# An antibody Fv on a Neobacillus thermonuclease family protein

The binder covers a mixed surface on a thermonuclease family protein from Neobacillus: a helical face where glutamates sit among hydrophobic side chains, bordered by tyrosine-bearing strands and polar loops. Every structure here is a model, and every binding outcome is predicted rather than measured.

Target sequence: MGIHAKTNDWRCDHRSIDAACVSSSTKPYTRKSSRSTDRCCAPQSRDVIQKNVDSNPSDQVPVSLVETIDGDTLKVKYNRKTEAVGYLLVDTPESKKPGMCVQPYAKEAYFRNKQLLEGGKVTIEFEKGRMRDSYGRLLAYVYVDGKSVQETLLQEGFARVAYIMYPPYKYLRLFKEEENQAKKRKVNVWSRPNYVIDRGFEGCEP

Starting antibody Fv: VH: QVQLQQSGAELMKPGASVKISCKATGYTFTSFHMEWVKQRPGHGLEWIGEINLSNGKTNYNEKFKGKATFTADTSSNTAYMQLSSLTSEDSAVYYCARFTRRSINSVYYWGQGTSVTVSS VL: DIKMTQSPSSMYASLGERVTITCKASQDIGFYLSWFQQKPGKSPKTLIYRAFILEDGVPSRFSGSGSGQDYSLTISSLEYEDMGIYYCLQHKSRTTTFGSGTKLEIK

Predicted starting complex, target first:
Amino acid sequence: MGIHAKTNDWRCDHRSIDAACVSSSTKPYTRKSSRSTDRCCAPQSRDVIQKNVDSNPSDQVPVSLVETIDGDTLKVKYNRKTEAVGYLLVDTPESKKPGMCVQPYAKEAYFRNKQLLEGGKVTIEFEKGRMRDSYGRLLAYVYVDGKSVQETLLQEGFARVAYIMYPPYKYLRLFKEEENQAKKRKVNVWSRPNYVIDRGFEGCEP
Amino acid sequence: QVQLQQSGAELMKPGASVKISCKATGYTFTSFHMEWVKQRPGHGLEWIGEINLSNGKTNYNEKFKGKATFTADTSSNTAYMQLSSLTSEDSAVYYCARFTRRSINSVYYWGQGTSVTVSS
Amino acid sequence: DIKMTQSPSSMYASLGERVTITCKASQDIGFYLSWFQQKPGKSPKTLIYRAFILEDGVPSRFSGSGSGQDYSLTISSLEYEDMGIYYCLQHKSRTTTFGSGTKLEIK
């Protein structure tokens, strides 16, 4: 829907806080977009001398866990700043979103995400191109001691594959197949008929 | 870029020992395991085992316990495999490979191989 | 140990043909499967990891498929440079095991 980075070079745009970096525009879509140079630009690192070298596996960079927010969101210290991180390609049931009821498995997804993140070294990996969503959160793949948190949440039926906005994505095919296996096994969110739908999760805890 | 440079071919006599080196560049040496694989014509590929380069802990295929010994020198980014009590059955090409199990990035990056020939 | 049964052991194919090579594991390996190619006189080269992900620099004519115990490597349109031996391996268990290989020759 929002085809912002596909057609041309883009630059940070201070004129609109509702938009991601755009080189073109697409008007109607179901999610609000945000246009801000803060959301399009990679943060300038003060640690320019650090460090390279963490080329393992490729682009995973270390961060410090600050807080687990819900099943697919956390806060980290990254480049000496506290940043919210949204998990690339996965969506978990909501419990804390204003105006929404608590969705079944939201608390379970949160506790599982928290459990996975504790006691290990957290690293993140960015997809090429877009680093932030319209709310300014970092968009990343998240790892603990090199093990993917997204894979675990999908395999255990706490997440659906979502937010496929700017393909290609390196891990999309793998994540879709893992989701399909959890669906076939009817684990957790998939144990509830008609609960997982194209745009999220349909239902409330009683 | 990941590179694994192995030592050159070895021509050995039965009963001897040989030590094969594998020098790593292009990544953080201690963030991965180093694995060793044997290849003989007609016998396919055999996993010999691995060493965790962060702590030195080894895991050997039972078939190769007592035959193969893994060590490493983290100051030179070099892993080693020693084969003892050589017989003609040890004649093979031996590969080192960088790997991490149970990870999204479980990718083998292979060395060029070291040929060991044991002849009487 | 998880046994990997690879088939066929060898095959001949013409340029431009679609080629499929299969591996069957003795138990569910959860997408912990890689495909690699070995050309004569050269070391192995990883083509696909995690059953589906192409390694950088591998042509898009290569693809992986499968789940559970059954996996396949497909070359959509065979090219001359694709001649060689293809192997699968599993790394679900603590002991890596390999398929026996498929020798692919051009007619």

Numbering runs sequentially along each chain, not by an antibody scheme. Initially, the light chain lies against the helical face around target Leu174, while heavy-chain CDR-H3 reaches toward target Tyr143 and Tyr171. Each step edits the baseline, the best design so far.

## CDR-L2 and the target's glutamates

Light-chain Arg50Lys seems, in the model, to diminish affinity sharply. The arginine forms salt bridges with target Glu151 and Glu178 and rests against Leu174; with lysine, the binder cannot be placed reliably. Charge alone appears insufficient, and arginine's longer reach and broad guanidinium group probably suit bridging the carboxylates.

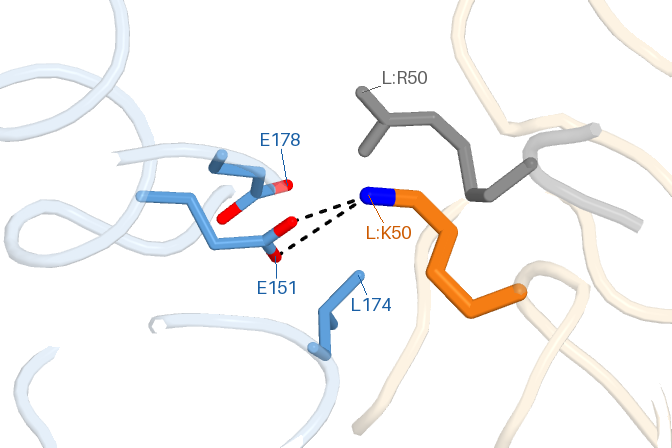
Light-chain Arg50Lys near target Glu151, Leu174 and Glu178, with the old side chain gray, the new one orange and target residues blue. Dashes in these pictures mark polar contacts in a single prediction; the text counts only contacts that most of the models share.

The predicted verdict on heavy-chain Gly26Tyr and Asn105Val with light-chain Arg50Ile is greatly reduced binding. Gly26, in CDR-H1, has no consistent contact, whereas Asn105, in CDR-H3, touches target Pro57 and hydrogen-bonds to Tyr171. Valine cannot supply that side-chain bond, nor isoleucine the salt bridges. No dependable pose emerges; losing Arg50 could suffice, but the edits are not separated.

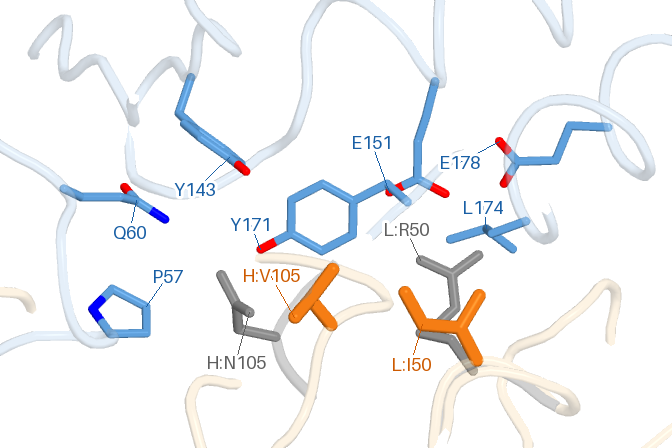
Heavy-chain Asn105Val and light-chain Arg50Ile laid onto the earlier pose, near target Pro57, Glu151, Tyr171 and Glu178.

## Heavy-chain loops and the target's tyrosines

Carrying heavy-chain Phe32Leu, the binder forms a weaker predicted interaction than the baseline does. This CDR-H1 phenylalanine lies against target Pro57, a common ring-on-ring pairing, while leucine finds no lasting partner. The binder shifts, and heavy-chain Arg102 leaves the similarly charged target Lys147. Any relief from that repulsion apparently fails to offset the change.

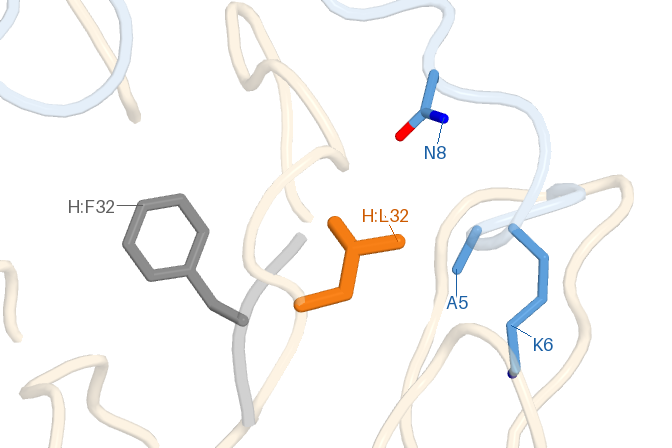
Heavy-chain Phe32Leu, with the old binder laid onto the new pose, near target Ala5, Lys6 and Asn8.

With heavy-chain Ile104Asn, predicted affinity is essentially unaltered. The CDR-H3 isoleucine nestles among target Tyr143, Glu151, Tyr171, Leu174 and Phe175. Asparagine keeps the Tyr143 contact and hydrogen-bonds to Glu151, and the shifted pose again separates heavy-chain Arg102 from target Lys147. These changes may balance the lost hydrophobic packing. The baseline keeps isoleucine.

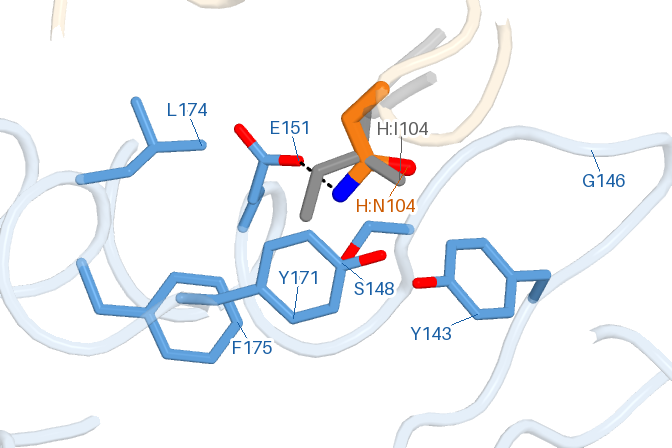
Heavy-chain Ile104Asn among target Tyr143, Glu151, Tyr171, Leu174 and Phe175.

## CDR-L1, CDR-L2 and the helical face

When light-chain Phe31Ile, Tyr49Arg and Ile53Val are modeled together, the complex is severely destabilized. In the baseline, CDR-L1 Phe31 spreads across target Leu174, Glu177, Glu178 and Gln181, framework Tyr49 grazes target Lys170, and CDR-L2 Ile53 leans on target Tyr171. The variant has no credible pose. Smaller side chains and a positive charge near Lys170 are plausible causes that this step cannot distinguish.

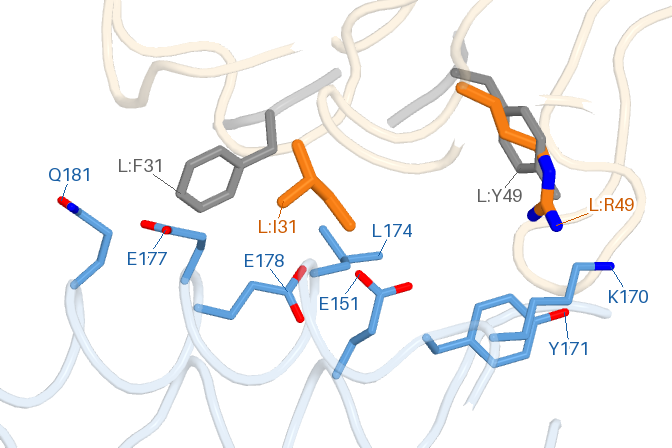
Light-chain Phe31Ile and Tyr49Arg laid onto the earlier pose, near target Lys170, Leu174, Glu177, Glu178 and Gln181.

## Across the heavy-chain CDRs

The heavy-chain Leu53Pro variant, modeled with the target, is seemingly a weaker binder. Neither residue at this CDR-H2 position holds a target contact, yet the pose moves, parting heavy-chain Phe32 from target Pro57 and heavy-chain Arg102 from target Lys147. Proline's constrained backbone may reshape the loop and disturb its neighbors.

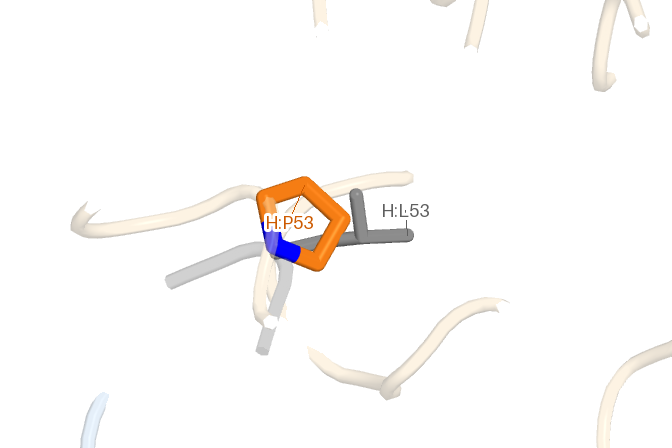
Heavy-chain Leu53Pro, with the old binder laid onto the new pose and no target residue close enough to draw.

Heavy-chain Phe32Ser, Ser103Trp and Ile104Trp together seem to cut predicted affinity drastically. They replace the ring on target Pro57, the serine hydrogen-bonded to the backbone of target Gly146, and the isoleucine among the target's aromatics. The model settles on no convincing arrangement. Adjacent tryptophans may overcrowd CDR-H3, though no single edit can be blamed.

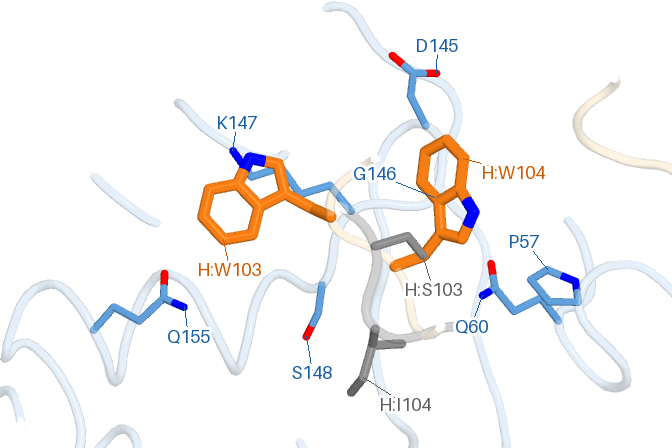
Heavy-chain Ser103Trp and Ile104Trp laid onto the earlier pose, near target Gly146, Lys147 and Ser148.

For heavy-chain Phe32Thr, the computed verdict is roughly unchanged binding. Like leucine, threonine gives up target Pro57, and heavy-chain Arg102 moves away from target Lys147. Here, however, the shifted pose lets heavy-chain Asn105 hydrogen-bond to target Lys170 and light-chain Ile53 pack against it. That may compensate, so the ring is not indispensable. The baseline stands.

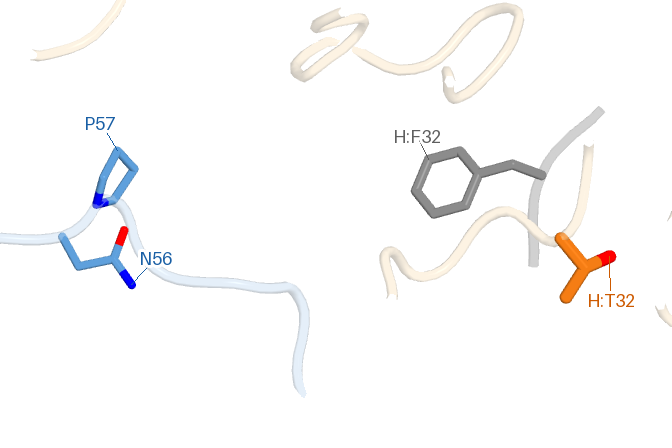
Heavy-chain Phe32Thr beside target Asn56 and Pro57.

With heavy-chain Ile104Leu, the modeled interaction is stronger than the baseline's. Leucine retains target Tyr143, Glu151, Tyr171 and Phe175, exchanging Leu174 for Ser148 as the pose adjusts. The isomers have the same size, so the gain probably reflects shape: leucine branches farther from the backbone and may seat more comfortably among the rings. This variant becomes the baseline.

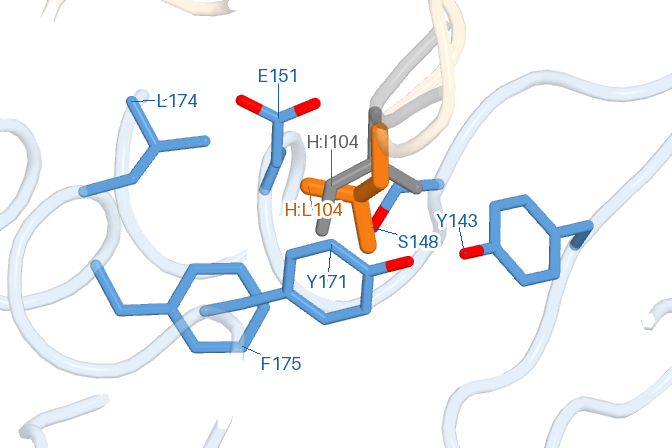
Heavy-chain Ile104Leu, with the old binder laid onto the new pose, among target Tyr143, Ser148, Tyr171 and Phe175.

## CDR-H1, CDR-L1 and the Gly146 loop

For heavy-chain Ser31Arg with light-chain Phe31Leu and Tyr32Lys, predicted affinity is badly compromised. In the current pose the serine hydrogen-bonds to the backbone of target Val53; arginine merely brushes target Gln60. Leucine keeps target Leu174 and Glu177 but loses Glu178 and Gln181, and light-chain position 32 has no steady contact either way. The shifted binder gains a backbone hydrogen bond from light-chain Gly64 to target Arg173, apparently too little compensation. The individual costs remain unresolved.

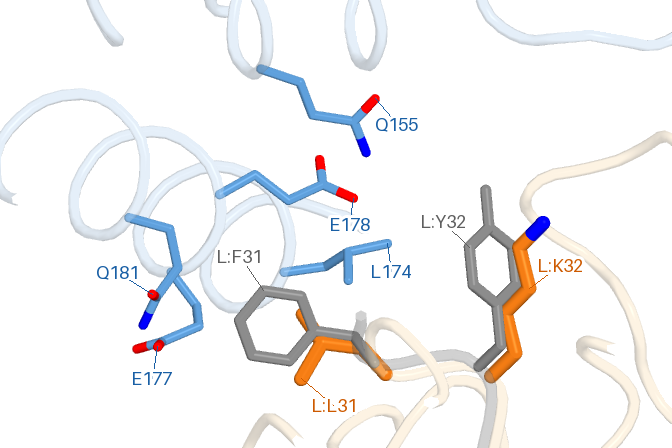
Light-chain Phe31Leu and Tyr32Lys near target Leu174, Glu177, Glu178 and Gln181.

Modeling heavy-chain Thr28Ile leaves the complex about as stable as before. This CDR-H1 threonine only skims target Val53, and isoleucine makes no persistent contact in the shifted pose. Little appears to be at stake at this edge, and the edit is not kept here.

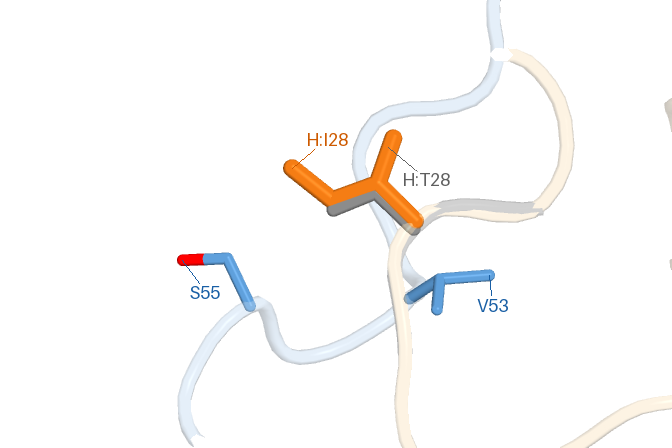
Heavy-chain Thr28Ile, with the old binder laid onto the new pose, near target Val53 and Ser55.

The heavy-chain Ser103Ala variant is predicted to be a weaker binder. Serine hydrogen-bonds to the backbone of target Gly146, whereas alanine makes only glancing contact. The pose moves, and heavy-chain Phe32 loses target Pro57. The hydroxyl may help position CDR-H3, either directly or by supporting the loop's shape.

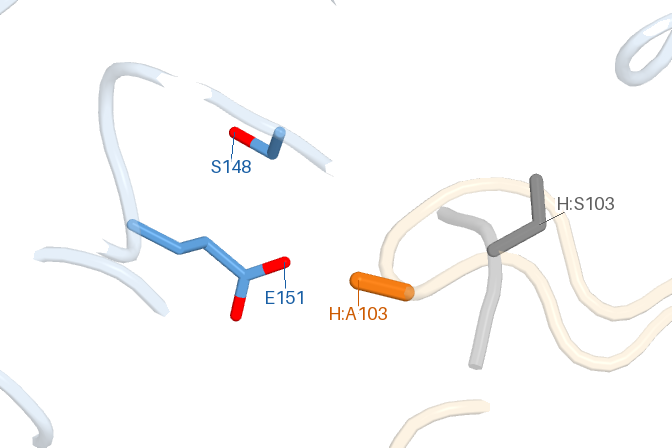
Heavy-chain Ser103Ala, with the old binder laid onto the new pose, near target Ser148 and Glu151.

Light-chain Phe31Ile alone seems to lower modeled affinity steeply. The ring's coverage of target Leu174, Glu177, Glu178 and Gln181 gives way to no reliable pose at all. Hydrophobicity alone appears inadequate: a broad, flat ring can probably span the leucine and the carbon stems of its polar neighbors as a branched side chain cannot. Both earlier combinations that replace this ring fit that reading.

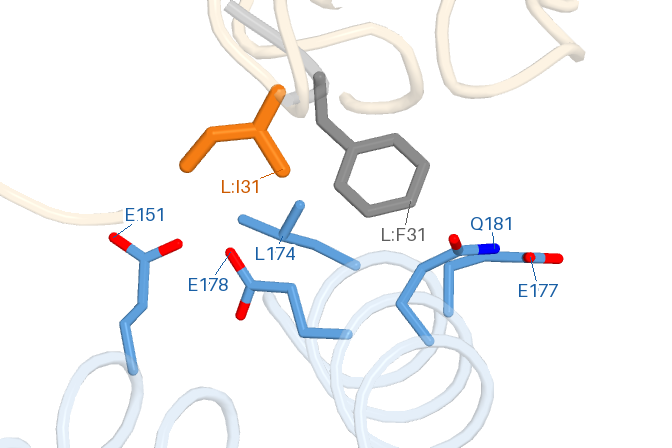
Light-chain Phe31Ile laid onto the earlier pose, near target Leu174, Glu177, Glu178 and Gln181.

## The heavy-chain rim near Asp59 and Lys147

The predicted verdict on heavy-chain Thr28Ile, Phe32Tyr and Arg102Phe is improved binding. Ile28 again has no steady contact. Position 32 trades packing on target Pro57 and Ser58 for a hydrogen bond to Asp59, which tyrosine's hydroxyl allows. Arg102 only grazes target Gly146 and Lys147, while phenylalanine packs against the lysine without charge repulsion. As the pose shifts, heavy-chain Leu104 also reaches target Tyr141. Thr28Ile is neutral alone, which points toward the aromatic edits without separating them. All three enter the baseline.

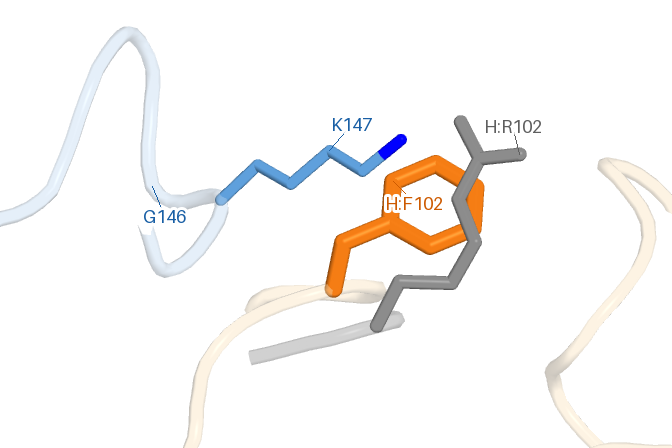
Heavy-chain Arg102Phe beside target Gly146 and Lys147.

Bearing heavy-chain Asn52Asp, the binder forms a predicted interaction that roughly matches the baseline's. The pose shifts, but neither side chain at this CDR-H2 position engages the target consistently, so the added charge has no evident partner. The baseline is unchanged.

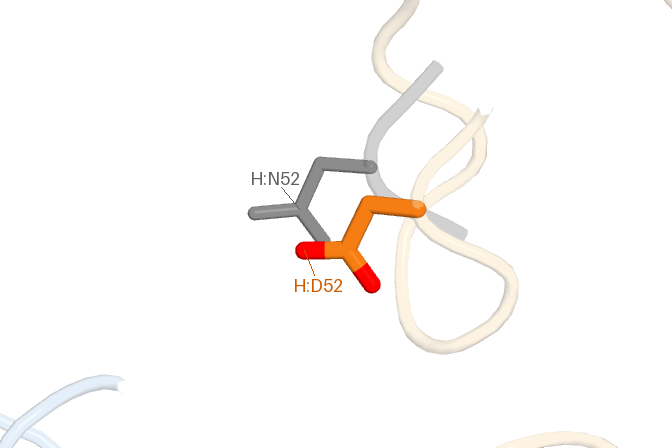
Heavy-chain Asn52Asp, with no target residue close enough to draw.

Predicted affinity for heavy-chain Asn105Pro is compromised. The asparagine now only lightly touches target Glu125, Tyr143, Lys170 and Tyr171. Proline packs on target Ser58, but the binder moves, breaking the contacts of heavy-chain Tyr32, Phe102 and Leu104 with target Asp59, Lys147 and Tyr141, respectively. Restricting the CDR-H3 backbone likely costs more than the new contact returns.

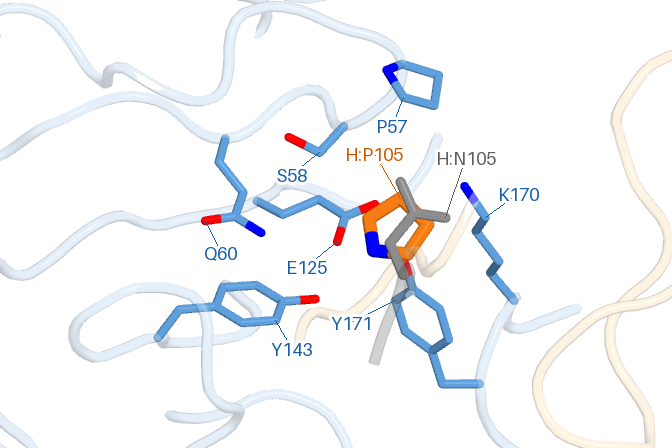
Heavy-chain Asn105Pro near target Ser58, Glu125, Tyr143, Lys170 and Tyr171.

When heavy-chain Ser31Asn, Asn52Asp and Thr100Lys are modeled together, the complex is stabilized. Ser31 has no steady contact in this baseline, while asparagine brushes target Asp59 and Gln60. Asp52 stays uninvolved. In CDR-H3, Thr100 skims target Gly146, whereas the longer lysine lies against Gln60. The pose shifts and sheds a backbone-to-backbone hydrogen bond between heavy-chain Ser103 and target Gly146, so that bond appears dispensable here. Asn52Asp is neutral alone, suggesting that added coverage around Gln60 helps, though neither other edit is isolated. All three are kept.

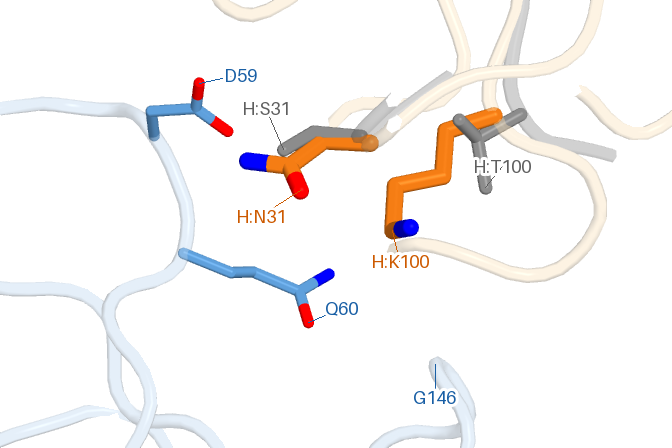
Heavy-chain Ser31Asn and Thr100Lys, with the old binder laid onto the new pose, near target Asp59, Gln60 and Gly146.

## The whole interface

The best design carries heavy-chain Thr28Ile, Ser31Asn, Phe32Tyr, Asn52Asp, Thr100Lys, Arg102Phe and Ile104Leu, with the original light chain. Its interface is modeled with confidence, and its predicted binding is far better than the starting design's.

Final antibody Fv: VH: QVQLQQSGAELMKPGASVKISCKATGYIFTNYHMEWVKQRPGHGLEWIGEIDLSNGKTNYNEKFKGKATFTADTSSNTAYMQLSSLTSEDSAVYYCARFKRFSLNSVYYWGQGTSVTVSS VL: DIKMTQSPSSMYASLGERVTITCKASQDIGFYLSWFQQKPGKSPKTLIYRAFILEDGVPSRFSGSGSGQDYSLTISSLEYEDMGIYYCLQHKSRTTTFGSGTKLEIK

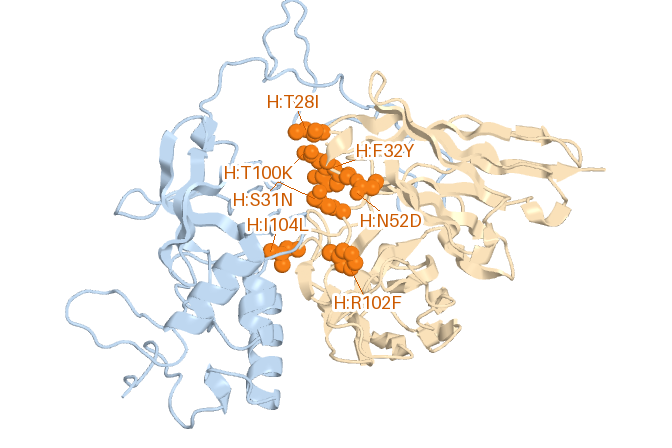
The final complex, with the target pale blue, the binder pale orange and side chains that differ from the start as orange spheres.

On the helical face, the predictions favor light-chain Arg50 bridging target Glu151 and Glu178, and a flat aromatic ring, light-chain Phe31, spanning target Leu174 to Gln181. Even lysine and isoleucine, respectively, are poor substitutes. Light-chain Phe52, against target Arg173, Leu174 and Glu177, and Ile53, against target Tyr171, add hydrophobic cover, though neither is tested alone.

For the heavy chain, the predictions favor Leu104 among target Tyr141, Tyr143, Tyr171 and Phe175, with serine beside it at 103. At the rim they favor a hydrogen-bonding Tyr32 at target Asp59, an uncharged ring at 102 against target Lys147, and a long Lys100 along target Gln60, each supported only in combination. Heavy-chain positions 28 and 52 tolerate the substitutions tried. The models argue against trimming the light-chain anchors, against proline at heavy-chain 53 or 105 and, more tentatively, against paired tryptophans at heavy-chain 103 and 104.